# Fitting an antibody to the S4 domain protein YaaA

How does an antibody grip a surface where acids and bases sit side by side? That is the problem at this site on YaaA, an S4 domain-containing protein from Bacillota. Its loops mix glutamates with arginines and a lysine, so a charge that attracts one residue can repel the next, while nearby strands expose nonpolar side chains among more acids.

The target sequence is: MTNEIKIDTEFIKLEQLLKLASIVDSGGIAKMIIQDELIKVNGEIETRRGRKLYPGDIVEYQGEIFFIK

The starting antibody Fv is: VH: QVQLVQSGAEVKKPGSSVKVSCKASGYDFEYYVHSWVRQAPGQGLEYLGYINFYKLEANYNEKFKGRVTITADKSTSTAYMELSSLRSEDTAVYYCARAYATRGRPLAGTVWGQGTMVTVSS VL: DVVMTQSPLSLPVTLGQPASISCRSSQSLLDEDGDIFLNWFQQRPGQSPRRLIYKGSSRSSGVPDRFSGSGSGTDFTLKISRVEAEDVGVYYCMQGLELPVTFGQGTKLEIK

The predicted pose of the binder on its target:
């Protein structure tokens, strides 16, 4: 299932996406998920909390797909 | 499973056109970029262009602009590449590839079709 | 267009020996976020290309650890620590930072 996430800025950071999508409530949990290699950005494992996500990017977590628009 | 299946081989005369199809399965086609790359016999890889279906935009290598048209059909999850005014040097295997895109750049394709041989001879 | 130059173009190698392929770009492949837009592809005889390395040095899933990529800026290297028979094919570097996407000329790896 692909979830469309609309942003009003040039980009958002990966940790901000996780909060925006209600995947986590806190930056501490977001940090854990990202550093445990549970997140893919554009098909590749991402471990940087501050990874910039732009419109067109695809984030994958636990079978869920998030498309940035 | 994620898969791209291309149409079969074609033999064409100079001056004609060819349209190669690339049918996608196993993913939400509309969120990805679909690129086209060709390879003449014994030669390297050459990028033709891509289509971003979500934005409804195609981008072409300037070398082929005016002769190549890249389109997609959402209802059949199929991308197309049409090359017109064919010449013998257009003889090549044509590949489609699914790619991710970021900031208007297609990333390296990770899923490739099997290739379609197009032979142009008189 | 960004010009990608590979050397050597032909690389005969004895089984079990290391191999090294060089790729040079006409401009830096580092983006503003610190990512390197250099990829290495393998094309076995009769097959579609397969990505081996992305971001200059990261191995794609399922790629054996005998393959490694290195370099930054404009100079990049693909190394195979011990060549196996299945490694026969043509290797391409590719840049995706600037449109159009461009490839190196290819390096044909053969067992001698």
């Amino acid at each position: 299932m692909t979830n469309e996430i609309k942003i009003d800025t040039e980009f958002i950071k990966l940790e901000q996406l996780l909060k925006l999508a209600s995947i986590v409530d806190s930056g501490g949990i977001a940090k854990m998920i990202i550093q445990d290699e549970l997140i893919k950005v554009n098909g590749e494992i991402e471990t940087r909390r501050g990874r910039k996500l732009y419109p067109g990017d695809i984030v994958e977590y636990q079978g869920e797909i998030f498309f940035i628009k | 499973q994620v898969q791209l299946v291309q149409s079969g081989a074609e033999v064409k005369k100079p001056g004609s056109s060819v349209k190669v199809s690339c049918k996608a399965s196993g993913y939400d086609f509309e969120y990805y970029v679909h690129s086209w790359v060709r390879q003449a016999p014994g030669q390297g890889l050459e990028y033709l262009g891509y289509i971003n279906f979500y934005k409804l935009e195609a981008n072409y290598n300037e070398k082929f602009k005016g002769r190549v048209t890249i389109t997609a059909d959402k209802s059949t999850s199929t991308a197309y590449m049409e090359l017109s005014s064919l010449r013998s040097e257009d003889t090549a295997v044509y590949y489609c590839a699914r790619a991710y895109a970021t900031r208007g750049r297609p990333l390296a394709g990770t899923v490739w079709g099997q290739g379609t041989m197009v032979t142009v001879s008189s | 267009d960004v010009v990608m130059t590979q050397s050597p173009l032909s690389l005969p190698v004895t089984l079990g020996q290391p191999a090294s392929i060089s790729c040079r770009s006409s401009q830096s492949l580092l983006d503003e976020d610190g990512d390197i837009f250099l990829n290495w592809f393998q094309q076995r005889p009769g097959q579609s290309p397969r990505r081996l390395i992305y971001k200059g040095s990261s191995r794609s899933s399922g790629v054996p650890d005998r393959f490694s990529g290195s370099g930054s800026g404009t100079d990049f290297t693909l190394k195979i620590s011990r060549v196996e028979a299945e490694d026969v094919g043509v290797y391409y570097c590719m840049q995706g930072l600037e449109l159009p996407v461009t490839f190196g000329q290819g390096t044909k790896l053969e067992i001698k």

Binder residues carry H: for the heavy chain or L: for the light chain, and target residues have no prefix. Numbering runs sequentially along each chain. Every structure and binding change here comes from a computer model's assessment of predicted interfaces, and none is measured. Each trial makes swaps in the best design so far, called the parent.

Trial 1. What does H:Leu107Arg do in CDR-H3? Result: predicted affinity rises. The leucine rests against Asn42, whereas the arginine lies along Glu44 and forms a salt bridge with it, despite nearby Arg51. L:Arg51 trades Glu44 for a hydrogen bond to the Gly43 backbone, and L:Tyr54 gains one to the Ile45 backbone. This rearrangement seems to outweigh L:Asp33 losing Lys52 and Tyr54. The variant becomes the parent.

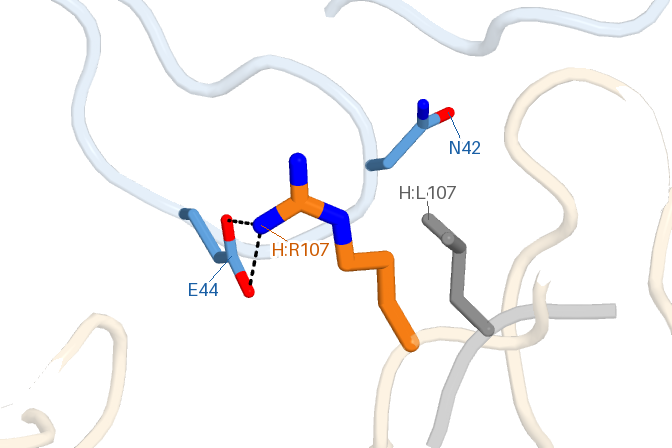
H:Leu107Arg beside Asn42 and Glu44, with the old side chain gray, the new one orange and target residues blue. Each close-up shows one of several predicted models, with close polar atoms joined by dashes; some don't hold up in repeat predictions, and the text doesn't count them.

Trial 2. How does a smaller ring, H:Tyr32His, fare in CDR-H1? Result: the swap is predicted to be harmful, so the parent stays. Both rings touch Ile58, and the variant even gains polar contacts elsewhere, with Lys52 and Lys69. The more polar histidine may simply be a poorer cover for a greasy isoleucine.

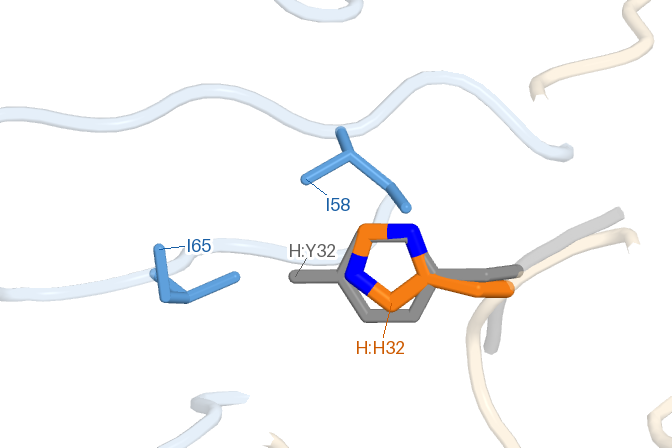
H:Tyr32His with Ile58 and Ile65.

Trial 3. What if H:Tyr54Arg puts a positive charge in CDR-H2? Result: predicted affinity falls. Arginine keeps the tyrosine's contact with Phe67 and adds a salt bridge to Glu4, but H:Asp28 loses its hydrogen bond to the Thr2 backbone. An exposed ion pair may be worth less than that bond and an aromatic partner for Phe67.

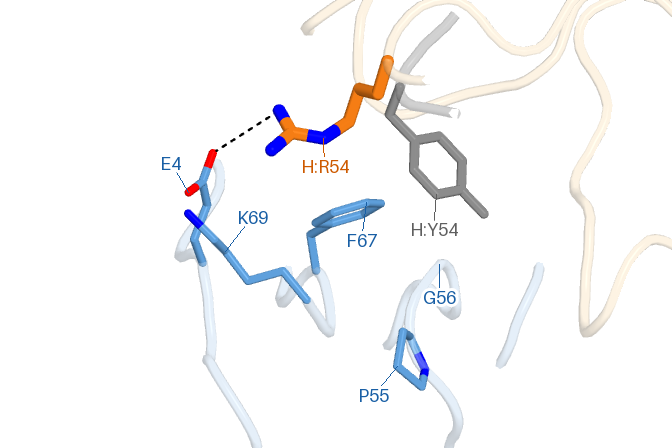
H:Tyr54Arg near Glu4, Phe67 and Lys69.

Trial 4. What comes of H:Tyr54Leu + H:Tyr100Phe + H:Arg107Ala? Result: the set is predicted to be harmful. Leucine still meets Phe67, and phenylalanine still covers Asn42, Gly43 and Ile58. Alanine only grazes Asn42 and Glu44, leaving the Glu44 salt bridge to L:Arg51. That shortened side chain is a plausible cost, though no swap is isolated.

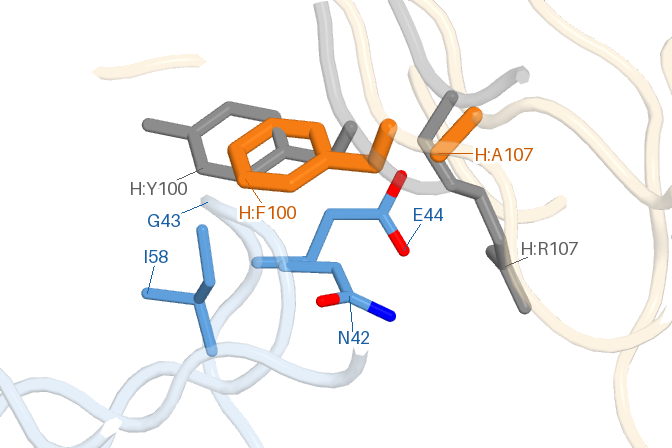
H:Tyr100Phe + H:Arg107Ala with Asn42, Gly43, Glu44 and Ile58.

Trial 5. Does removing a framework hydroxyl with L:Tyr54Phe matter? Result: it does, and predicted affinity falls. The ring stays against Glu44 but cannot hydrogen bond to the Ile45 backbone, and L:Arg51 lets go of Gly43. Salt bridges gained elsewhere apparently do not make up for these backbone bonds.

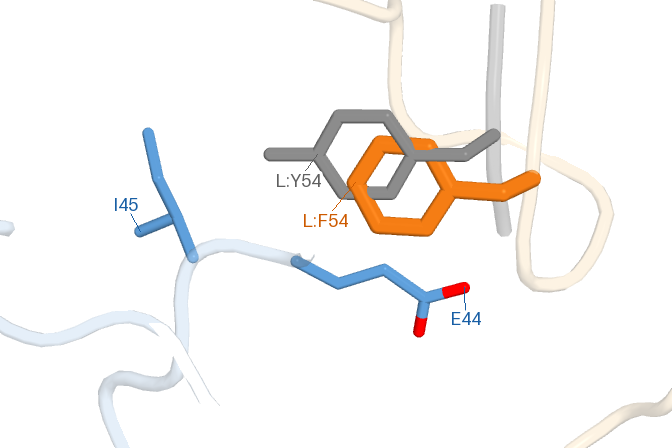
L:Tyr54Phe beside Glu44 and Ile45.

Trial 6. How does CDR-H1 respond to H:Tyr31Asn + H:Tyr32Val? Result: predicted affinity falls sharply. In the parent, H:Tyr31 lies across Thr2, Glu4 and Phe67 and hydrogen bonds to Glu4, while H:Tyr32 covers Ile58. The model cannot place the variant reliably, so its contacts are unknown. The rings together probably anchor this loop.

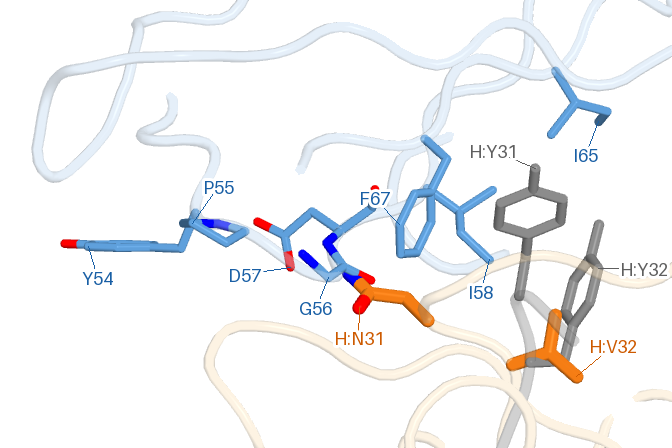
H:Tyr31Asn + H:Tyr32Val, laid onto the parent's pose, near Ile58, Ile65 and Phe67.

Trial 7. What about H:Phe53Pro + H:Leu56Gly + L:Ser60Asp, in CDR-H2 and CDR-L2? Result: the trio is predicted to be helpful and is carried forward. None of these positions has a lasting contact with the target before or after, so contacts do not explain the gain. Proline and glycine might alter the loop's shape.

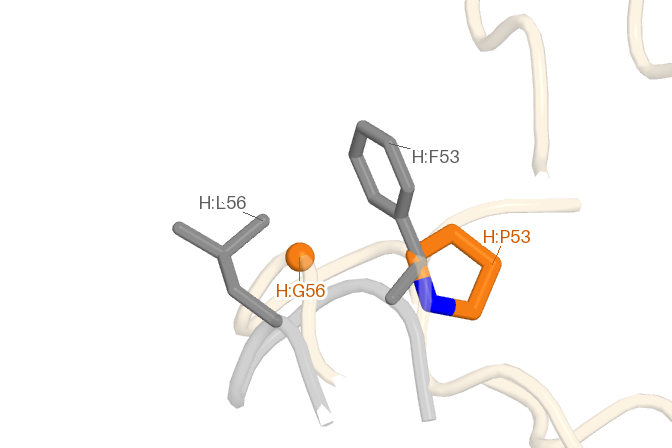
H:Phe53Pro + H:Leu56Gly, with no target residue close enough to draw.

Trial 8. What happens to CDR-H3 with H:Tyr100Asn + H:Thr102Leu? Result: there is a large fall in predicted affinity. Asparagine keeps Asn42 and Gly43 but loses Ile58. Leucine gives up the threonine's hydrogen bond to Asp57 and settles against Gly56 and Phe67. New backbone bonds to Gly56 suggest that the loop shifts, apparently without recovering what it loses.

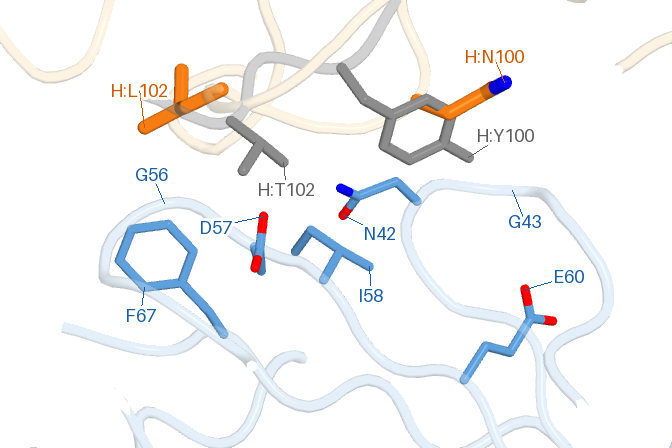
H:Tyr100Asn + H:Thr102Leu among Asn42, Gly56, Asp57, Ile58 and Phe67.

Trial 9. Where does L:Gly34Tyr + L:Tyr54Ile lead? Result: predicted affinity falls. The CDR-L1 glycine brushes Arg48, and its replacement finds no steady partner. Isoleucine still touches Glu44 but lacks the bond to the Ile45 backbone. This echoes trial 5, although either swap could contribute.

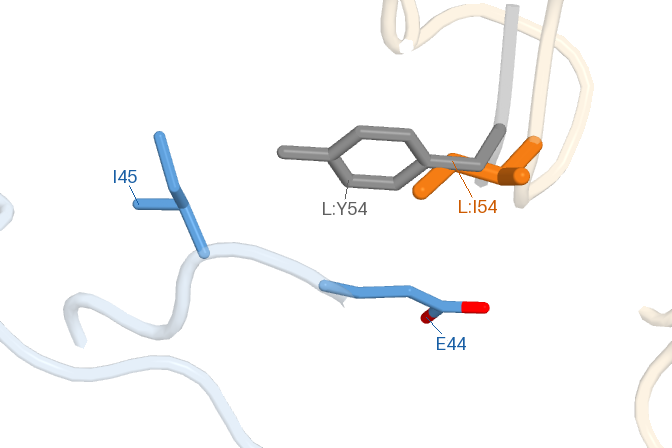
L:Tyr54Ile beside Glu44 and Ile45.

Trial 10. How does H:Arg103Trp suit CDR-H3? Result: it is predicted to be harmful. Arginine both leans on the target's Tyr54 and hydrogen bonds to it. Tryptophan covers Tyr54 and Pro55 and bonds to the Pro55 backbone instead. The bond to Tyr54, or arginine's flexibility or charge, may count for more than added bulk.

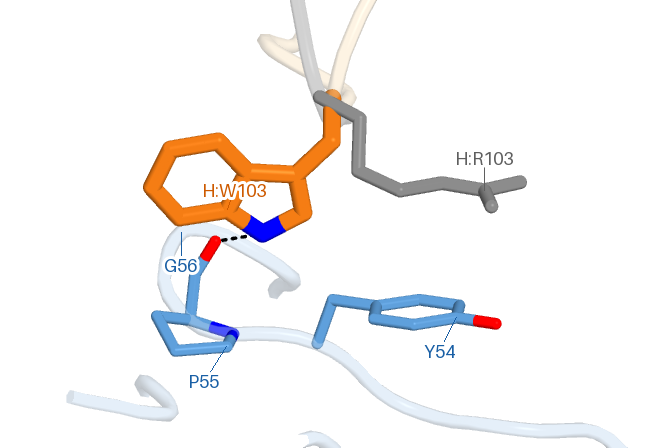
H:Arg103Trp with Tyr54, Pro55 and Gly56.

Trial 11. What do the tyrosines of H:Thr102Tyr + H:Arg103Tyr + L:Asp35Tyr bring? Result: predicted affinity falls steeply. H:Tyr103 preserves the arginine's contacts with Tyr54, but H:Tyr102 loses the hydrogen bond to Asp57 and hardly meets the target. L:Tyr35 exchanges a salt bridge with Arg48 for packing and a hydrogen bond at Glu44. The lost polar pairings are likely costs.

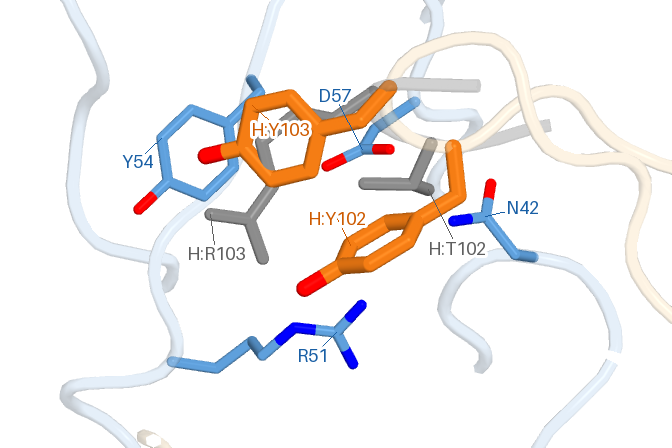
H:Thr102Tyr + H:Arg103Tyr with Asn42, Arg51, Tyr54 and Asp57.

Trial 12. How does H:Tyr32Val + H:Thr102His + L:Tyr54His compare with the parent? Result: it is predicted to be very harmful. Valine scarcely reaches Ile58, H:His102 leaves Asp57 for the target's Tyr54, and L:His54 keeps Glu44 but misses the Ile45 backbone. Separate parts of the interface change at once, so the blame cannot be assigned.

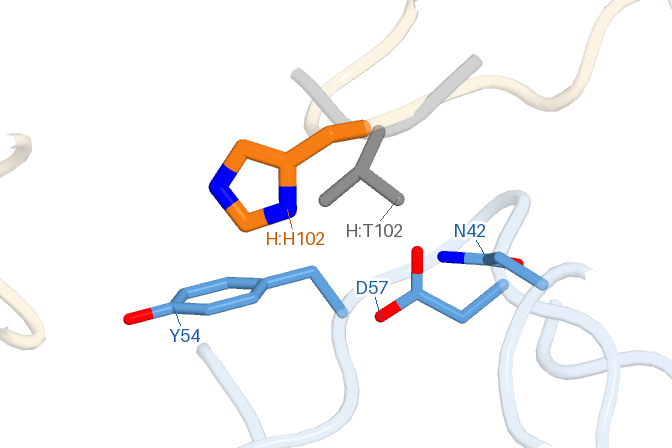
H:Thr102His near Asn42, Tyr54 and Asp57.

Trial 13. What follows from H:Asp28Asn + H:Tyr54Ala + L:Asp35Glu? Result: predicted affinity falls a long way. Asparagine loses the aspartate's hydrogen bonds to Thr2, alanine cannot reach Phe67, and H:Thr102 slips off Asp57. The glutamate retains the salt bridge with Arg48, which points tentatively to the heavy-chain swaps.

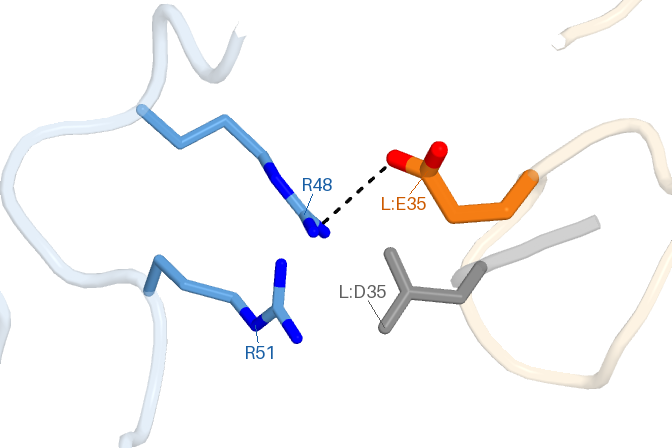
L:Asp35Glu with Arg48 and Arg51.

Trial 14. What if a charge is reversed, in H:Tyr32His + H:Arg107Glu? Result: the pair is predicted to be strongly harmful. Histidine again touches Ile58. In this parent's model the arginine sits near Arg51 without its earlier salt bridge, while the glutamate sits near Glu44. The fall is larger than with histidine alone on an earlier parent, suggesting repulsion between the acids.

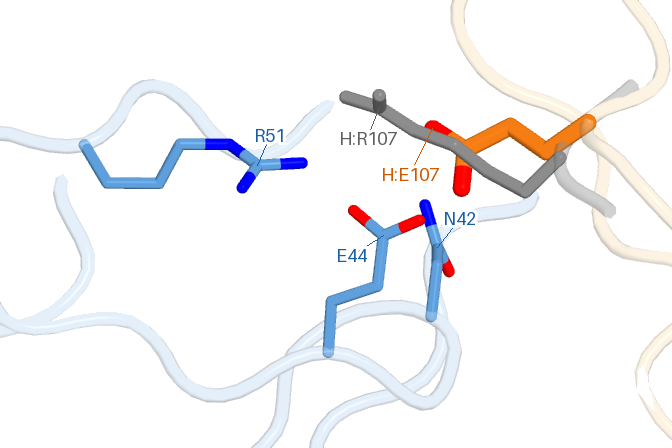
H:Arg107Glu with Asn42, Glu44 and Arg51.

Trial 15. What does L:Asp35Glu do by itself in CDR-L1? Result: predicted affinity is about unchanged, and the parent stays. Either acid pairs with Arg48 while lying close to Glu46, and the longer one also approaches Glu44. This tolerance supports the idea that the heavy-chain swaps drive the loss in trial 13.

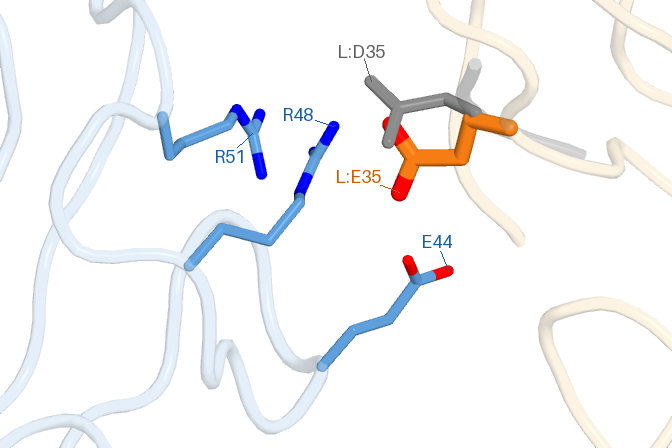
L:Asp35Glu with Glu44, Arg48 and Arg51.

Trial 16. How does CDR-H3 take H:Ala101Leu + H:Pro106Leu? Result: predicted affinity rises, making this the new parent. H:Leu101 only skims Gly56, as the alanine does, and H:Leu106, like the proline, has no steady target contact. Elsewhere, L:Asp33 gains packing and a hydrogen bond with Tyr54, and L:Lys55 no longer crowds Arg48 and Arg51. The benefit may therefore be indirect.

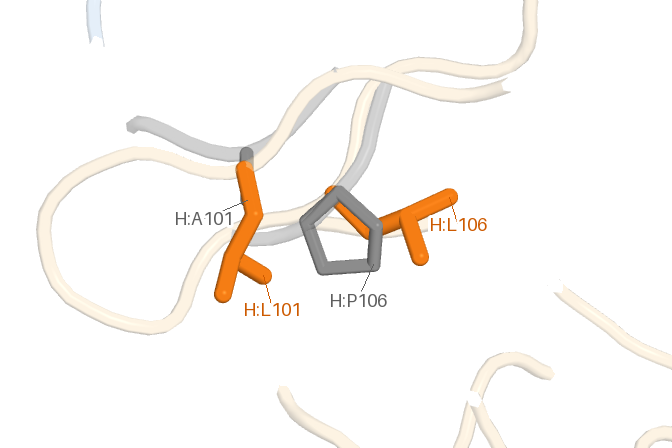
H:Ala101Leu + H:Pro106Leu, with no target residue near enough to show.

Trial 17. What is the effect of H:Asp28Ile + H:Tyr100Thr + H:Arg107Asp? Result: predicted affinity falls heavily. Isoleucine loses the hydrogen bonds to Thr2, and threonine keeps Asn42 and Ile58 but not Gly43. Aspartate replaces a salt bridge to Glu44 with a like-charge encounter, resembling that in trial 14. All three swaps could contribute.

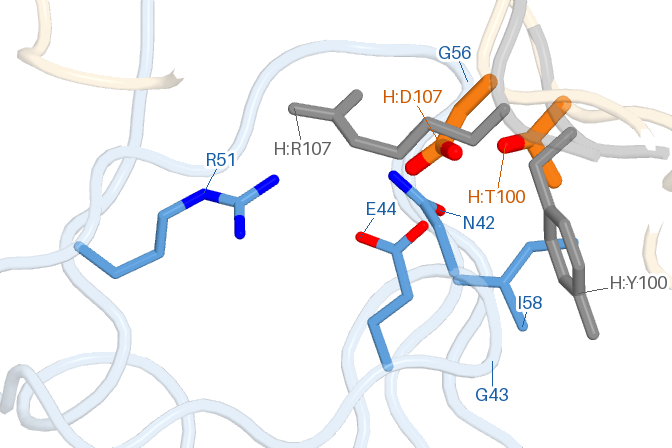
H:Tyr100Thr + H:Arg107Asp among Asn42, Gly43, Glu44 and Ile58.

Trial 18. How does H:Thr102His + H:Arg107Val turn out? Result: the pair is predicted to be harmless, with no clear gain, so the parent stays. Histidine here keeps the threonine's contacts with Tyr54 and Asp57, including the hydrogen bond missing in trial 12. Valine still touches Asn42 and Glu44, while L:Arg51 and L:Lys55 take over pairing with Glu44. That acid can apparently draw its partner from either chain.

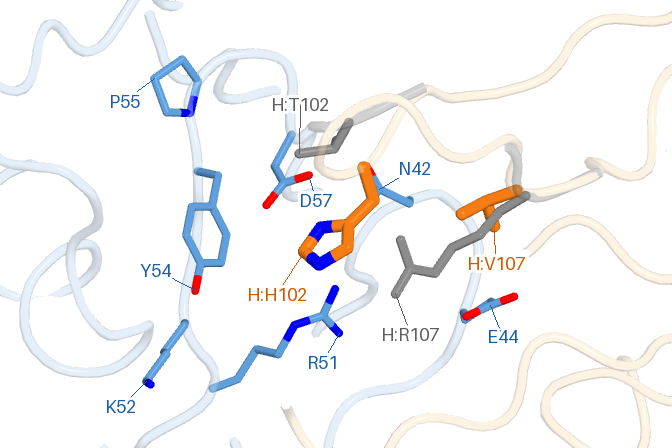
H:Thr102His + H:Arg107Val among Asn42, Glu44, Tyr54 and Asp57.

The best design overall is the one from trial 16, with predicted affinity far above the start. It carries H:Phe53Pro + H:Leu56Gly + H:Ala101Leu + H:Pro106Leu + H:Leu107Arg + L:Ser60Asp, and its interface is modelled with confidence.

Its sequence is: VH: QVQLVQSGAEVKKPGSSVKVSCKASGYDFEYYVHSWVRQAPGQGLEYLGYINPYKGEANYNEKFKGRVTITADKSTSTAYMELSSLRSEDTAVYYCARAYLTRGRLRAGTVWGQGTMVTVSS VL: DVVMTQSPLSLPVTLGQPASISCRSSQSLLDEDGDIFLNWFQQRPGQSPRRLIYKGSSRDSGVPDRFSGSGSGTDFTLKISRVEAEDVGVYYCMQGLELPVTFGQGTKLEIK

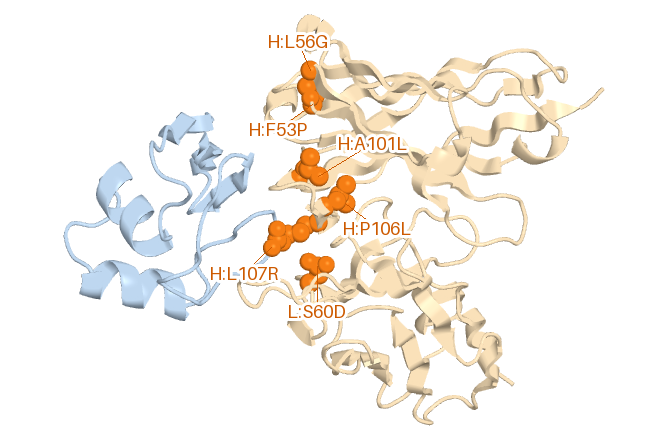
The whole final complex, with the target pale blue, the binder pale orange and side chains that differ from the start as orange spheres.

So what does YaaA want from a binder? Over its strands, the predictions favor aromatic cover: H:Tyr31 and H:Tyr54 on Phe67, and H:Tyr32 and H:Tyr100 on Ile58. They also favor well-placed hydrogen bonds, from L:Tyr54 to the Ile45 backbone, H:Arg103 to Tyr54, H:Asp28 to Thr2 and H:Thr102 to Asp57, where histidine can serve in some settings. Single swaps support H:Tyr32, H:Tyr54, H:Arg103 and L:Tyr54, while the case for the others rests on combinations.

At the charged loops, the predictions favor an acid, L:Asp35 or L:Glu35, facing Arg48, and a positive partner for Glu44. H:Arg107 supplies one, though valine is tolerated alongside H:His102 when the light chain fills that role. They argue against putting an acid in place of H:Arg107, shrinking the interface tyrosines, or trading a fitted hydrogen bond for bulk. Loop positions with little target contact also deserve attention, since grouped swaps there can raise predicted affinity.